An exposed β-strand is a demanding thing to bind: its backbone needs hydrogen-bond partners, while its side chains mix greasy, polar and charged groups at close quarters. That is the problem at this site on a bacterial 4a-hydroxytetrahydrobiopterin dehydratase, and the binder is a nanobody. All structures and binding effects here are inferred by computation, not observed.

Target sequence: MWTEENNRLRRTFVFKDFQEAFAFMTRVAFLAEAQNHHPNWSNVYNQVTIELTTHDAGNIVTEKDRKLAQSIDQLIP

Starting nanobody: QVQLVESGGGLVQAGDSLRLSCAASGRISSNYVMAWFRQAPGKEREFVAAILLSNGNTYYADSVRGRFTISKDNAKNTVNLRMNSLKSEDTAIYYCAAQEIVRPVAVEDPGAYDYWGQGTQVTVSS

Here is the predicted structure of the unmutated complex.
Amino acid sequence: MWTEENNRLRRTFVFKDFQEAFAFMTRVAFLAEAQNHHPNWSNVYNQVTIELTTHDAGNIVTEKDRKLAQSIDQLIP
Amino acid sequence: QVQLVESGGGLVQAGDSLRLSCAASGRISSNYVMAWFRQAPGKEREFVAAILLSNGNTYYADSVRGRFTISKDNAKNTVNLRMNSLKSEDTAIYYCAAQEIVRPVAVEDPGAYDYWGQGTQVTVSS
Repeated sequence: MWTEENNRLRRTFVFKDFQEAFAFMTRVAFLAEAQNHHPNWSNVYNQVTIELTTHDAGNIVTEKDRKLAQSIDQLIP
Repeated sequence: QVQLVESGGGLVQAGDSLRLSCAASGRISSNYVMAWFRQAPGKEREFVAAILLSNGNTYYADSVRGRFTISKDNAKNTVNLRMNSLKSEDTAIYYCAAQEIVRPVAVEDPGAYDYWGQGTQVTVSS
């Protein structure tokens, strides 16, 4: 479940180690490029925080954000 | 195999501070995330804050960032939530939760946590 606050979607994922976090980020990167919509995100060791907003629409949440969020969720078993 | 006991709830006035504690026992280890959730009457349980036991990294809901501080005491397997500048909107039952990181954990999701405490009531009057 993504939180929607301050005109963005946000979700934080914690993994067993850096390798799992990086593999997840790599898969997200492919999804983002395929959809031509890219996250504002950060990674510290085993944790990944993803924020989604549509800059071209004035930094609000649009269907592009929701579609990418849904695709990201499908990466988690 | 993990038992969680919250304490420190009570009745306070708006603007006051309060400190909640969650004592964890059983087979808990550094490979856990611990979190606070809260549930106001008629609302769904919502994320407040989380901390990784391995390195102490913290996460906060936007509604509490800057006012609440989550911390841990590894020697006692205790997680604390210091709540400053309390508002009537903070009135809720506060729950401690814990999850072993054997799979990815979406820390804001109550469904991600296997272990829960009984909850402690915090009431903020104006």

Numbering runs sequentially along each chain, not by an antibody scheme. Mutations are always in the binder, whose CDR3 initially lies along the target strand from Arg11 to Phe15.

The first candidate combines L52E, Y59S and A106S. In CDR2, Leu52 rests on target Val14 and Gln47, and Tyr59 on Thr12 and Gln47; in CDR3, Ala106 meets target Arg11 and Phe13. Carrying these, the binder is probably weaker than the starting design. No reliable pose emerges, and the blame cannot be divided.

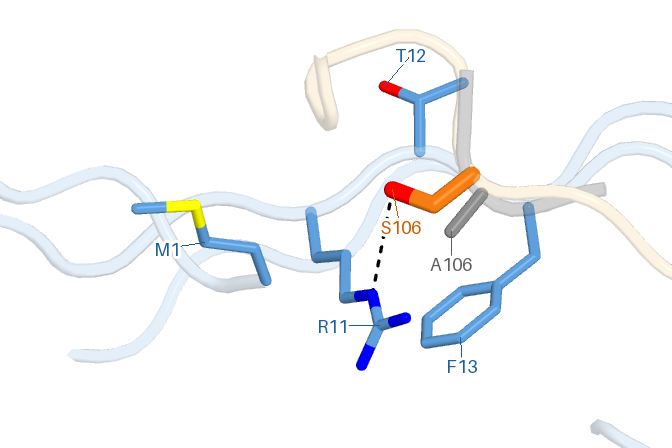
A106S beside target Arg11 and Phe13, with the old side chain gray, the new one orange and target residues blue. In every panel, a dashed line is a polar contact in that particular model; the text counts only contacts that most of the models share.

R103Y replaces a CDR3 arginine that only grazes target Val14. This candidate is a much weaker predicted hit than the start. It has no dependable pose, so contacts offer no explanation.

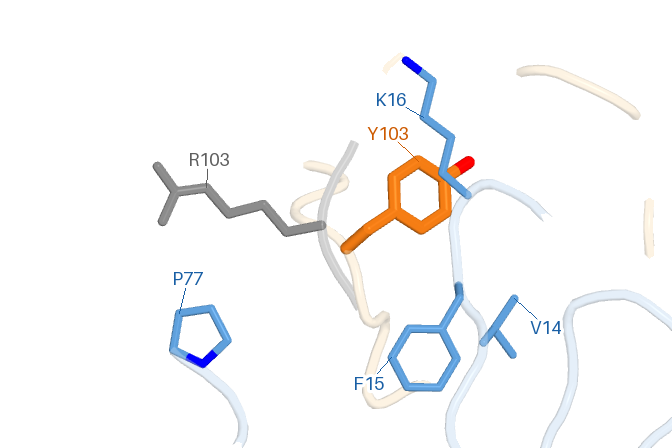
R103Y near target Val14, Phe15 and Lys16.

Y59V removes the ring that lies against target Thr12 and hydrogen-bonds to Gln47. The change is predicted to help binding, and becomes the current lead. Val59 keeps only the Thr12 contact, and binder Asn57 also loses its bond to Gln47. Perhaps a compact side chain fits better here, making those bonds dispensable.

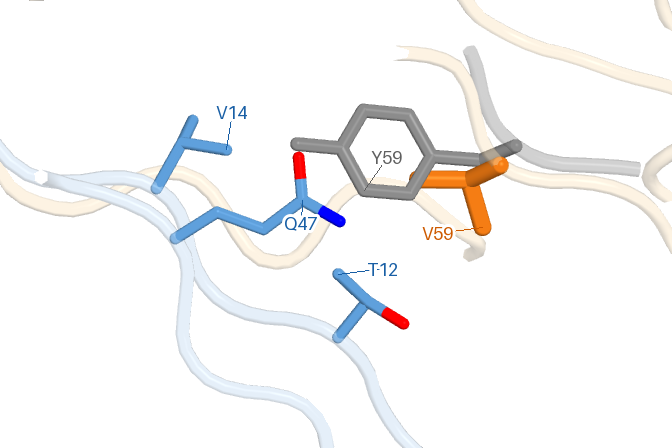
Y59V with target Thr12, Val14 and Gln47.

E108W alters a CDR3 glutamate that touches target Thr3 and Arg11 and hydrogen-bonds to both the side chain and backbone of Thr12. With tryptophan, the binder is probably far weaker than the current lead. No convincing pose remains, plausibly because a bulky indole cannot replace the carboxylate as an acceptor.

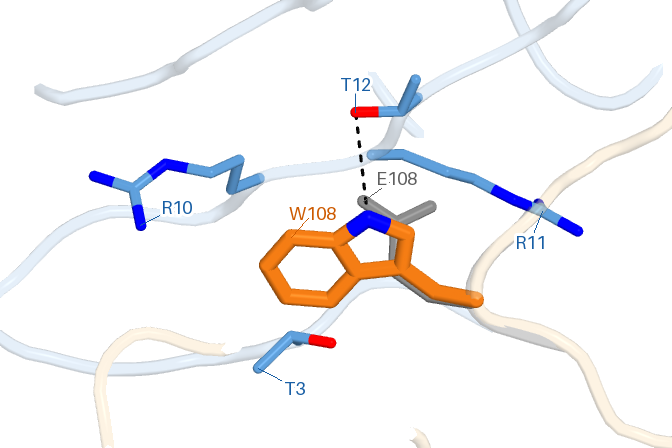
E108W with target Thr3, Arg11 and Thr12.

V33I enlarges a CDR1 residue with no consistent target contact. The result is a comparable predicted hit, so the lead stays. Ile33 just brushes target Val14, apparently too lightly to matter.

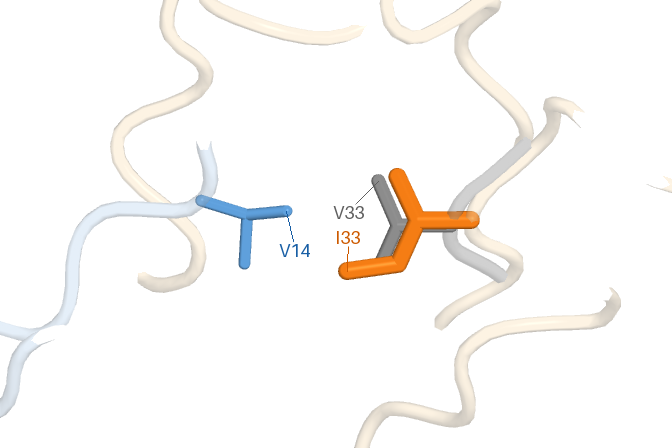
V33I beside target Val14.

A106S, now alone, adds a hydroxyl where alanine meets target Arg11 and Phe13. It is computed to be neutral for binding and is not kept. Ser106 hydrogen-bonds to Arg11, but binder Asp109 loses its salt bridge to that arginine, which looks like an even trade.

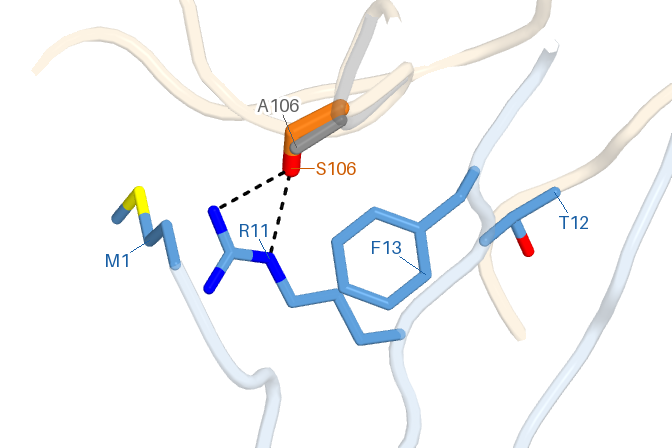
A106S with target Arg11, Thr12 and Phe13.

N57L changes a CDR2 asparagine now only skimming target Val44 and Gln47. Carrying it, the binder is probably no different from the current lead, which stays. Leu57 packs against both, and binder Asn55 bonds to target Asn46, but binder Glu108 leaves target Thr3, so the gains may be offset.

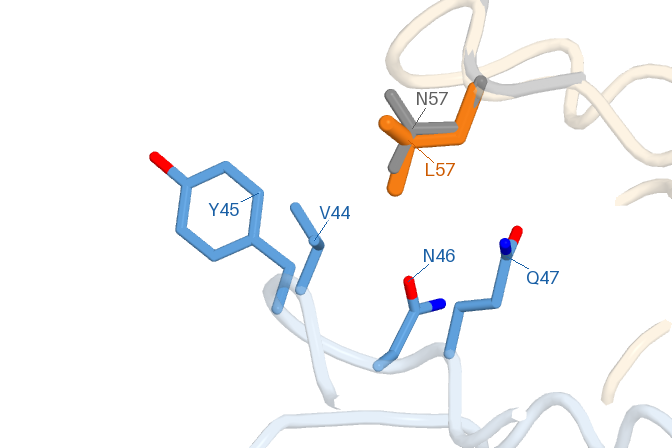
N57L with target Val44 and Gln47.

N55T, A106G and E108I arrive together. Asn55 lightly touches target Tyr45 and Asn46, Ala106 sits against Arg11 and Phe13, and Glu108 bonds to Thr12. This is a far weaker predicted hit, with no trustworthy pose. Losing the carboxylate is a reasonable suspect, given E108W, but is not isolated.

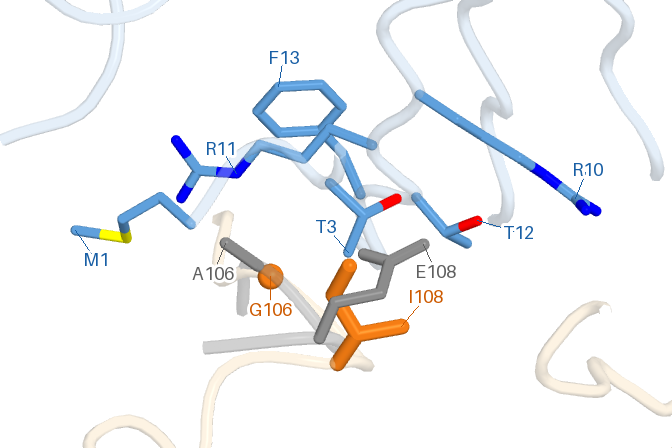
E108I and A106G with target Arg11, Thr12 and Phe13.

P104V replaces a CDR3 proline resting on target Phe15 and Ile76. The change is expected to help binding, and joins Y59V in the lead. Val104 additionally reaches target Phe13 and Pro77, while binder Arg103 gains a backbone hydrogen bond with target Lys16. Removing proline's constraint probably lets the loop pair further along the strand, with valine covering the hydrophobic patch.

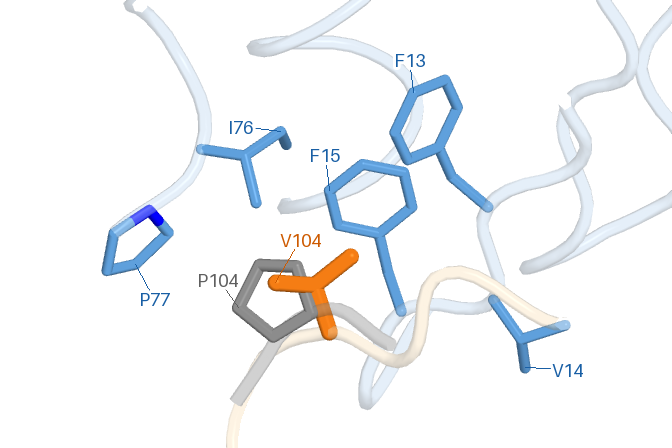
P104V among target Phe13, Phe15, Ile76 and Pro77.

R103K swaps the arginine whose backbone now pairs with target Lys16. With lysine, the binder is probably no different, and the lead is unchanged. The bond survives, as one would expect of a main-chain interaction.

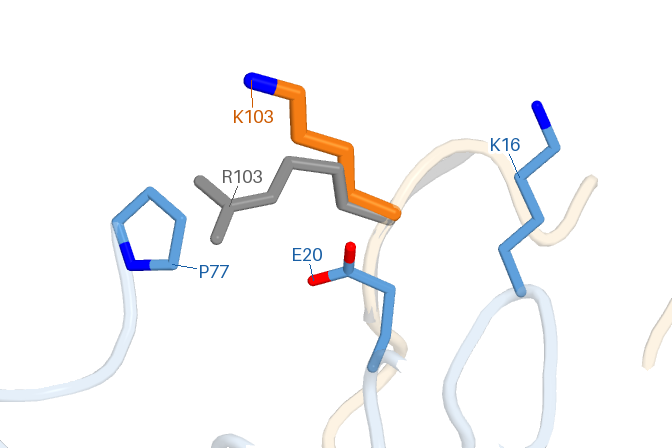
R103K near target Lys16 and Glu20.

V33I returns, with Val33 now at the fringe of target Val14. Again it is a comparable predicted hit and is not adopted. The extra carbon leaves the contact just as faint.

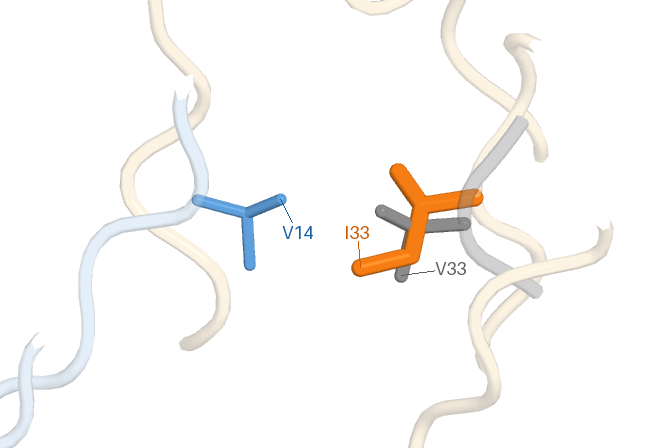
V33I next to target Val14.

The next candidate has V33I, R103Y and A106S, at residues that respectively graze target Val14, pair with Lys16 and touch Phe13. Together they are predicted to hurt binding badly. Ile33 settles onto Val14, and Tyr103 reaches target Pro77 and bonds to Glu20. Ser106 bonds to target Arg11, again at the expense of binder Asp109's salt bridge. These contacts do not explain so large a drop.

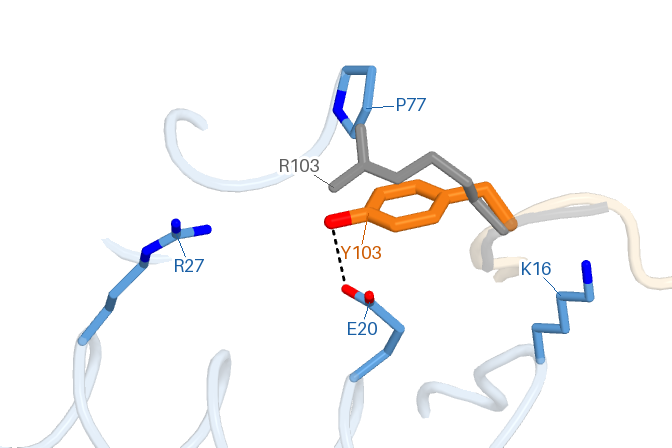
R103Y with target Lys16, Glu20 and Pro77.

I101W, V105Y and V107Y put aromatics into CDR3. Ile101 lies on target Val14 and Phe15, while the backbones of Val105 and Val107 pair with Val14 and Thr12. Carrying all three, the binder is probably far weaker than the current lead. No credible pose is found; the rings may collectively crowd the strand.

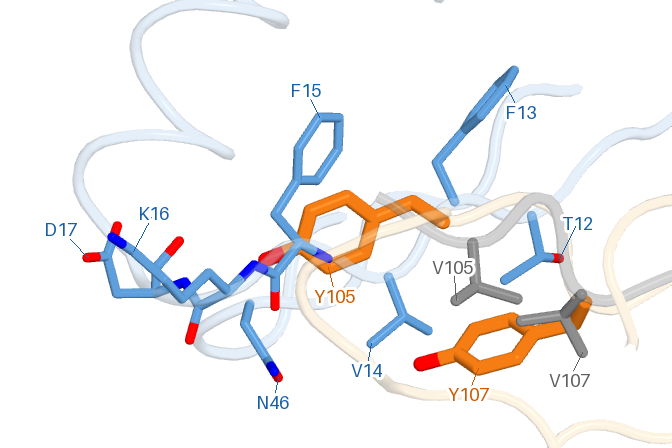
V105Y and V107Y, overlaid on the earlier design's pose, along target Thr12 to Lys16.

L52R, T58V and V105I change a leucine against target Val14, a CDR2 threonine brushing Gln47 and a valine paired with Val14's backbone. The combination is a much weaker predicted hit. Arg52 bonds to target Asn46 and Ile105 keeps the pairing, but Val58 has no lasting contact and framework Asp62 loses its backbone bond to target Glu5. No single cause stands out.

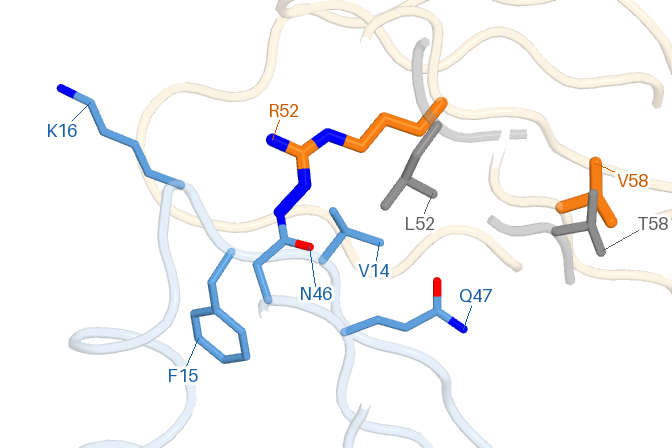
L52R and T58V with target Val14, Asn46 and Gln47.

L52V, A106S and D109L affect residues touching target Val14, touching Phe13 and salt-bridging Arg11, respectively. They are computed to hurt binding severely. Leu109 meets target Met1 and Ser106 bonds to Arg11, but the ion pair is gone and CDR3 loses packing against target Val14, Phe15 and Pro77. Those losses plausibly add up.

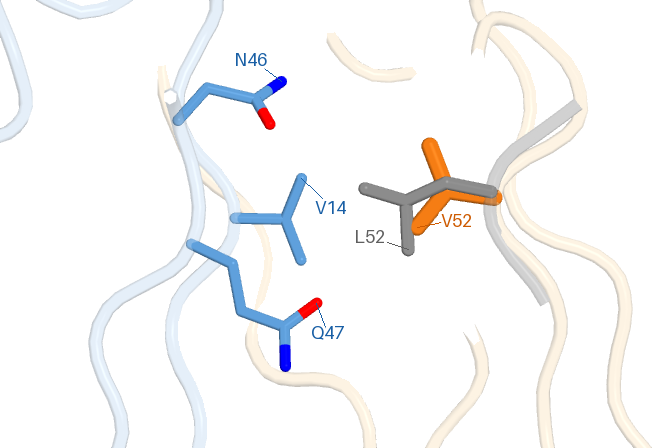
L52V with target Val14, Asn46 and Gln47.

L52Q, V102T and R103Y come next. Leu52 contacts target Val14, Val102 barely reaches Lys16, and Arg103 pairs with Lys16's backbone. Carrying these, the binder is probably stronger, and it takes over as the current lead. Gln52 keeps Val14 and hydrogen-bonds to target Asn46 and Gln47, which also gain bonds from binder Asn55 and Thr58. Thr102 stays peripheral, while Tyr103 lies against target Phe15, Glu20 and Pro77. The polar network and ring packing may both contribute, but neither is isolated, and tyrosine's earlier showings suggest it depends on context.

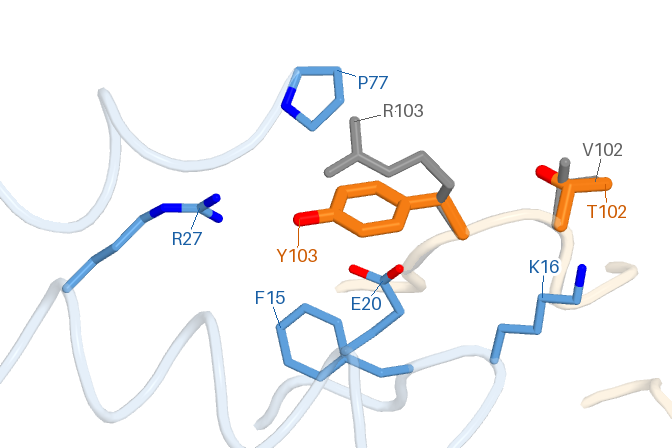
R103Y and V102T with target Phe15, Lys16, Glu20 and Pro77.

V105Y, E108I and D109K replace residues that pair with target Val14, bond to Thr12, and engage Met1 and Arg11, respectively. This candidate is a far weaker predicted hit, without a reliable pose. Removing both acids and putting lysine near Arg11 is a likely liability, though the tyrosine may share the blame.

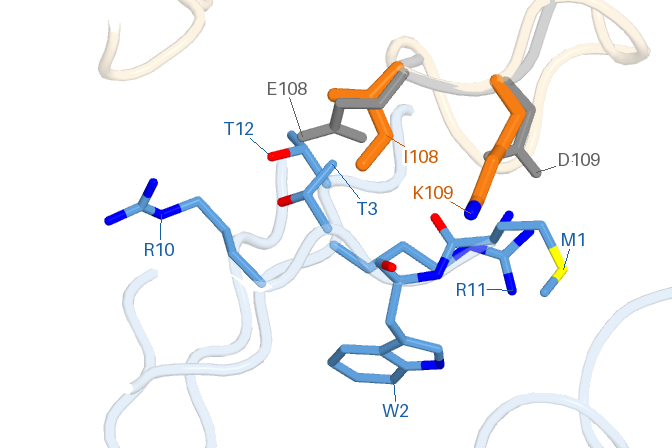
E108I and D109K, overlaid on the earlier design's pose, near target Met1, Arg11 and Thr12.

A106G removes the methyl resting on target Phe13. The change is predicted to hurt binding and is dropped. Gly106 only skims target Arg11 and Thr12, and binder Asp109 loses its bonds to Met1 and Arg11. Lost packing and a floppier loop could account for this.

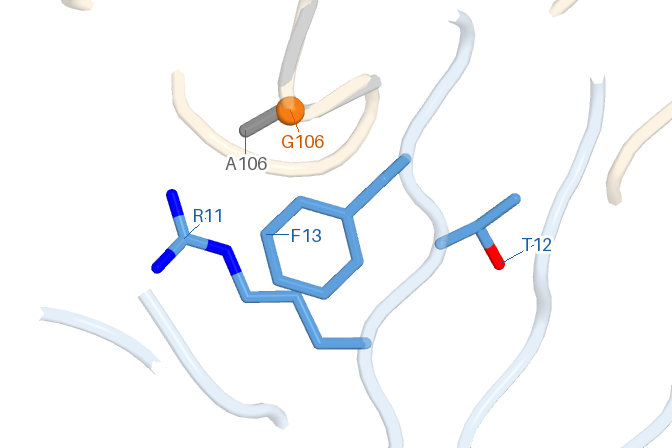
A106G with target Arg11, Thr12 and Phe13.

V59Y and Y103R restore starting residues, alongside D109E. Val59 touches target Thr12, Tyr103 covers Phe15, Glu20 and Pro77, and Asp109 bridges to Arg11. Carrying these, the binder is probably far weaker than the current lead. No dependable pose results, so the reversions cannot be separated from the longer acid.

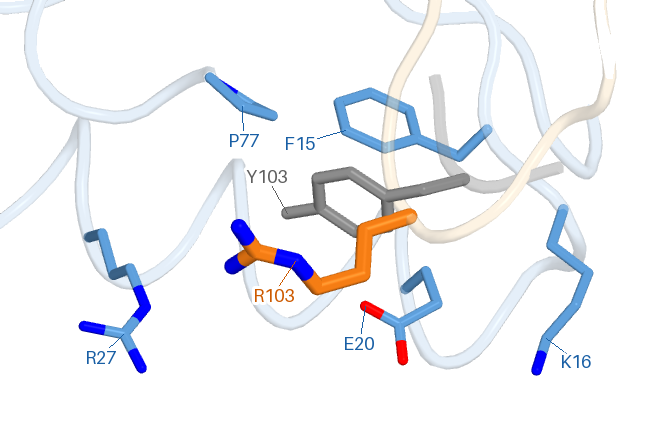
Y103R with target Phe15, Glu20 and Pro77.

The best design overall carries L52Q, Y59V, V102T, R103Y and P104V. It is predicted to bind far better than the start, with a confidently modelled interface.

Final nanobody: QVQLVESGGGLVQAGDSLRLSCAASGRISSNYVMAWFRQAPGKEREFVAAIQLSNGNTVYADSVRGRFTISKDNAKNTVNLRMNSLKSEDTAIYYCAAQEITYVVAVEDPGAYDYWGQGTQVTVSS

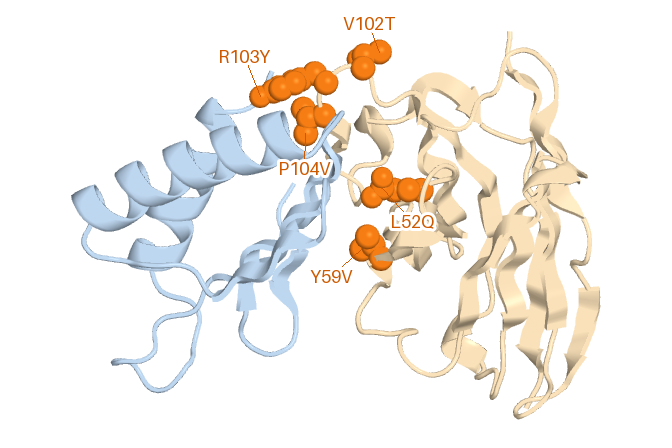
The final complex, target pale blue and binder pale orange, with side chains that differ from the start as orange spheres.

For this target, the predictions favor a CDR3 whose backbone pairs with the strand, binder residues 103, 105 and 107 meeting target Lys16, Val14 and Thr12. They favor modest hydrophobic side chains around target Phe13, Val14 and Phe15, supplied by binder Ile101, Val104, Ala106 and Val107. At the strand's other end, they favor keeping binder Glu108 for target Thr12 and Asp109 for Arg11; framework Asp62 also pairs with target Arg10, though it is never varied.

In CDR2, valine is preferred to tyrosine at 59. Gln52, which bonds to target Asn46 and Gln47, and CDR3's Tyr103 are supported only as a package with Thr102. The predictions argue against glycine at 106, against crowding the paired strand with several aromatics, and against hydrophobic replacements for the CDR3 acids.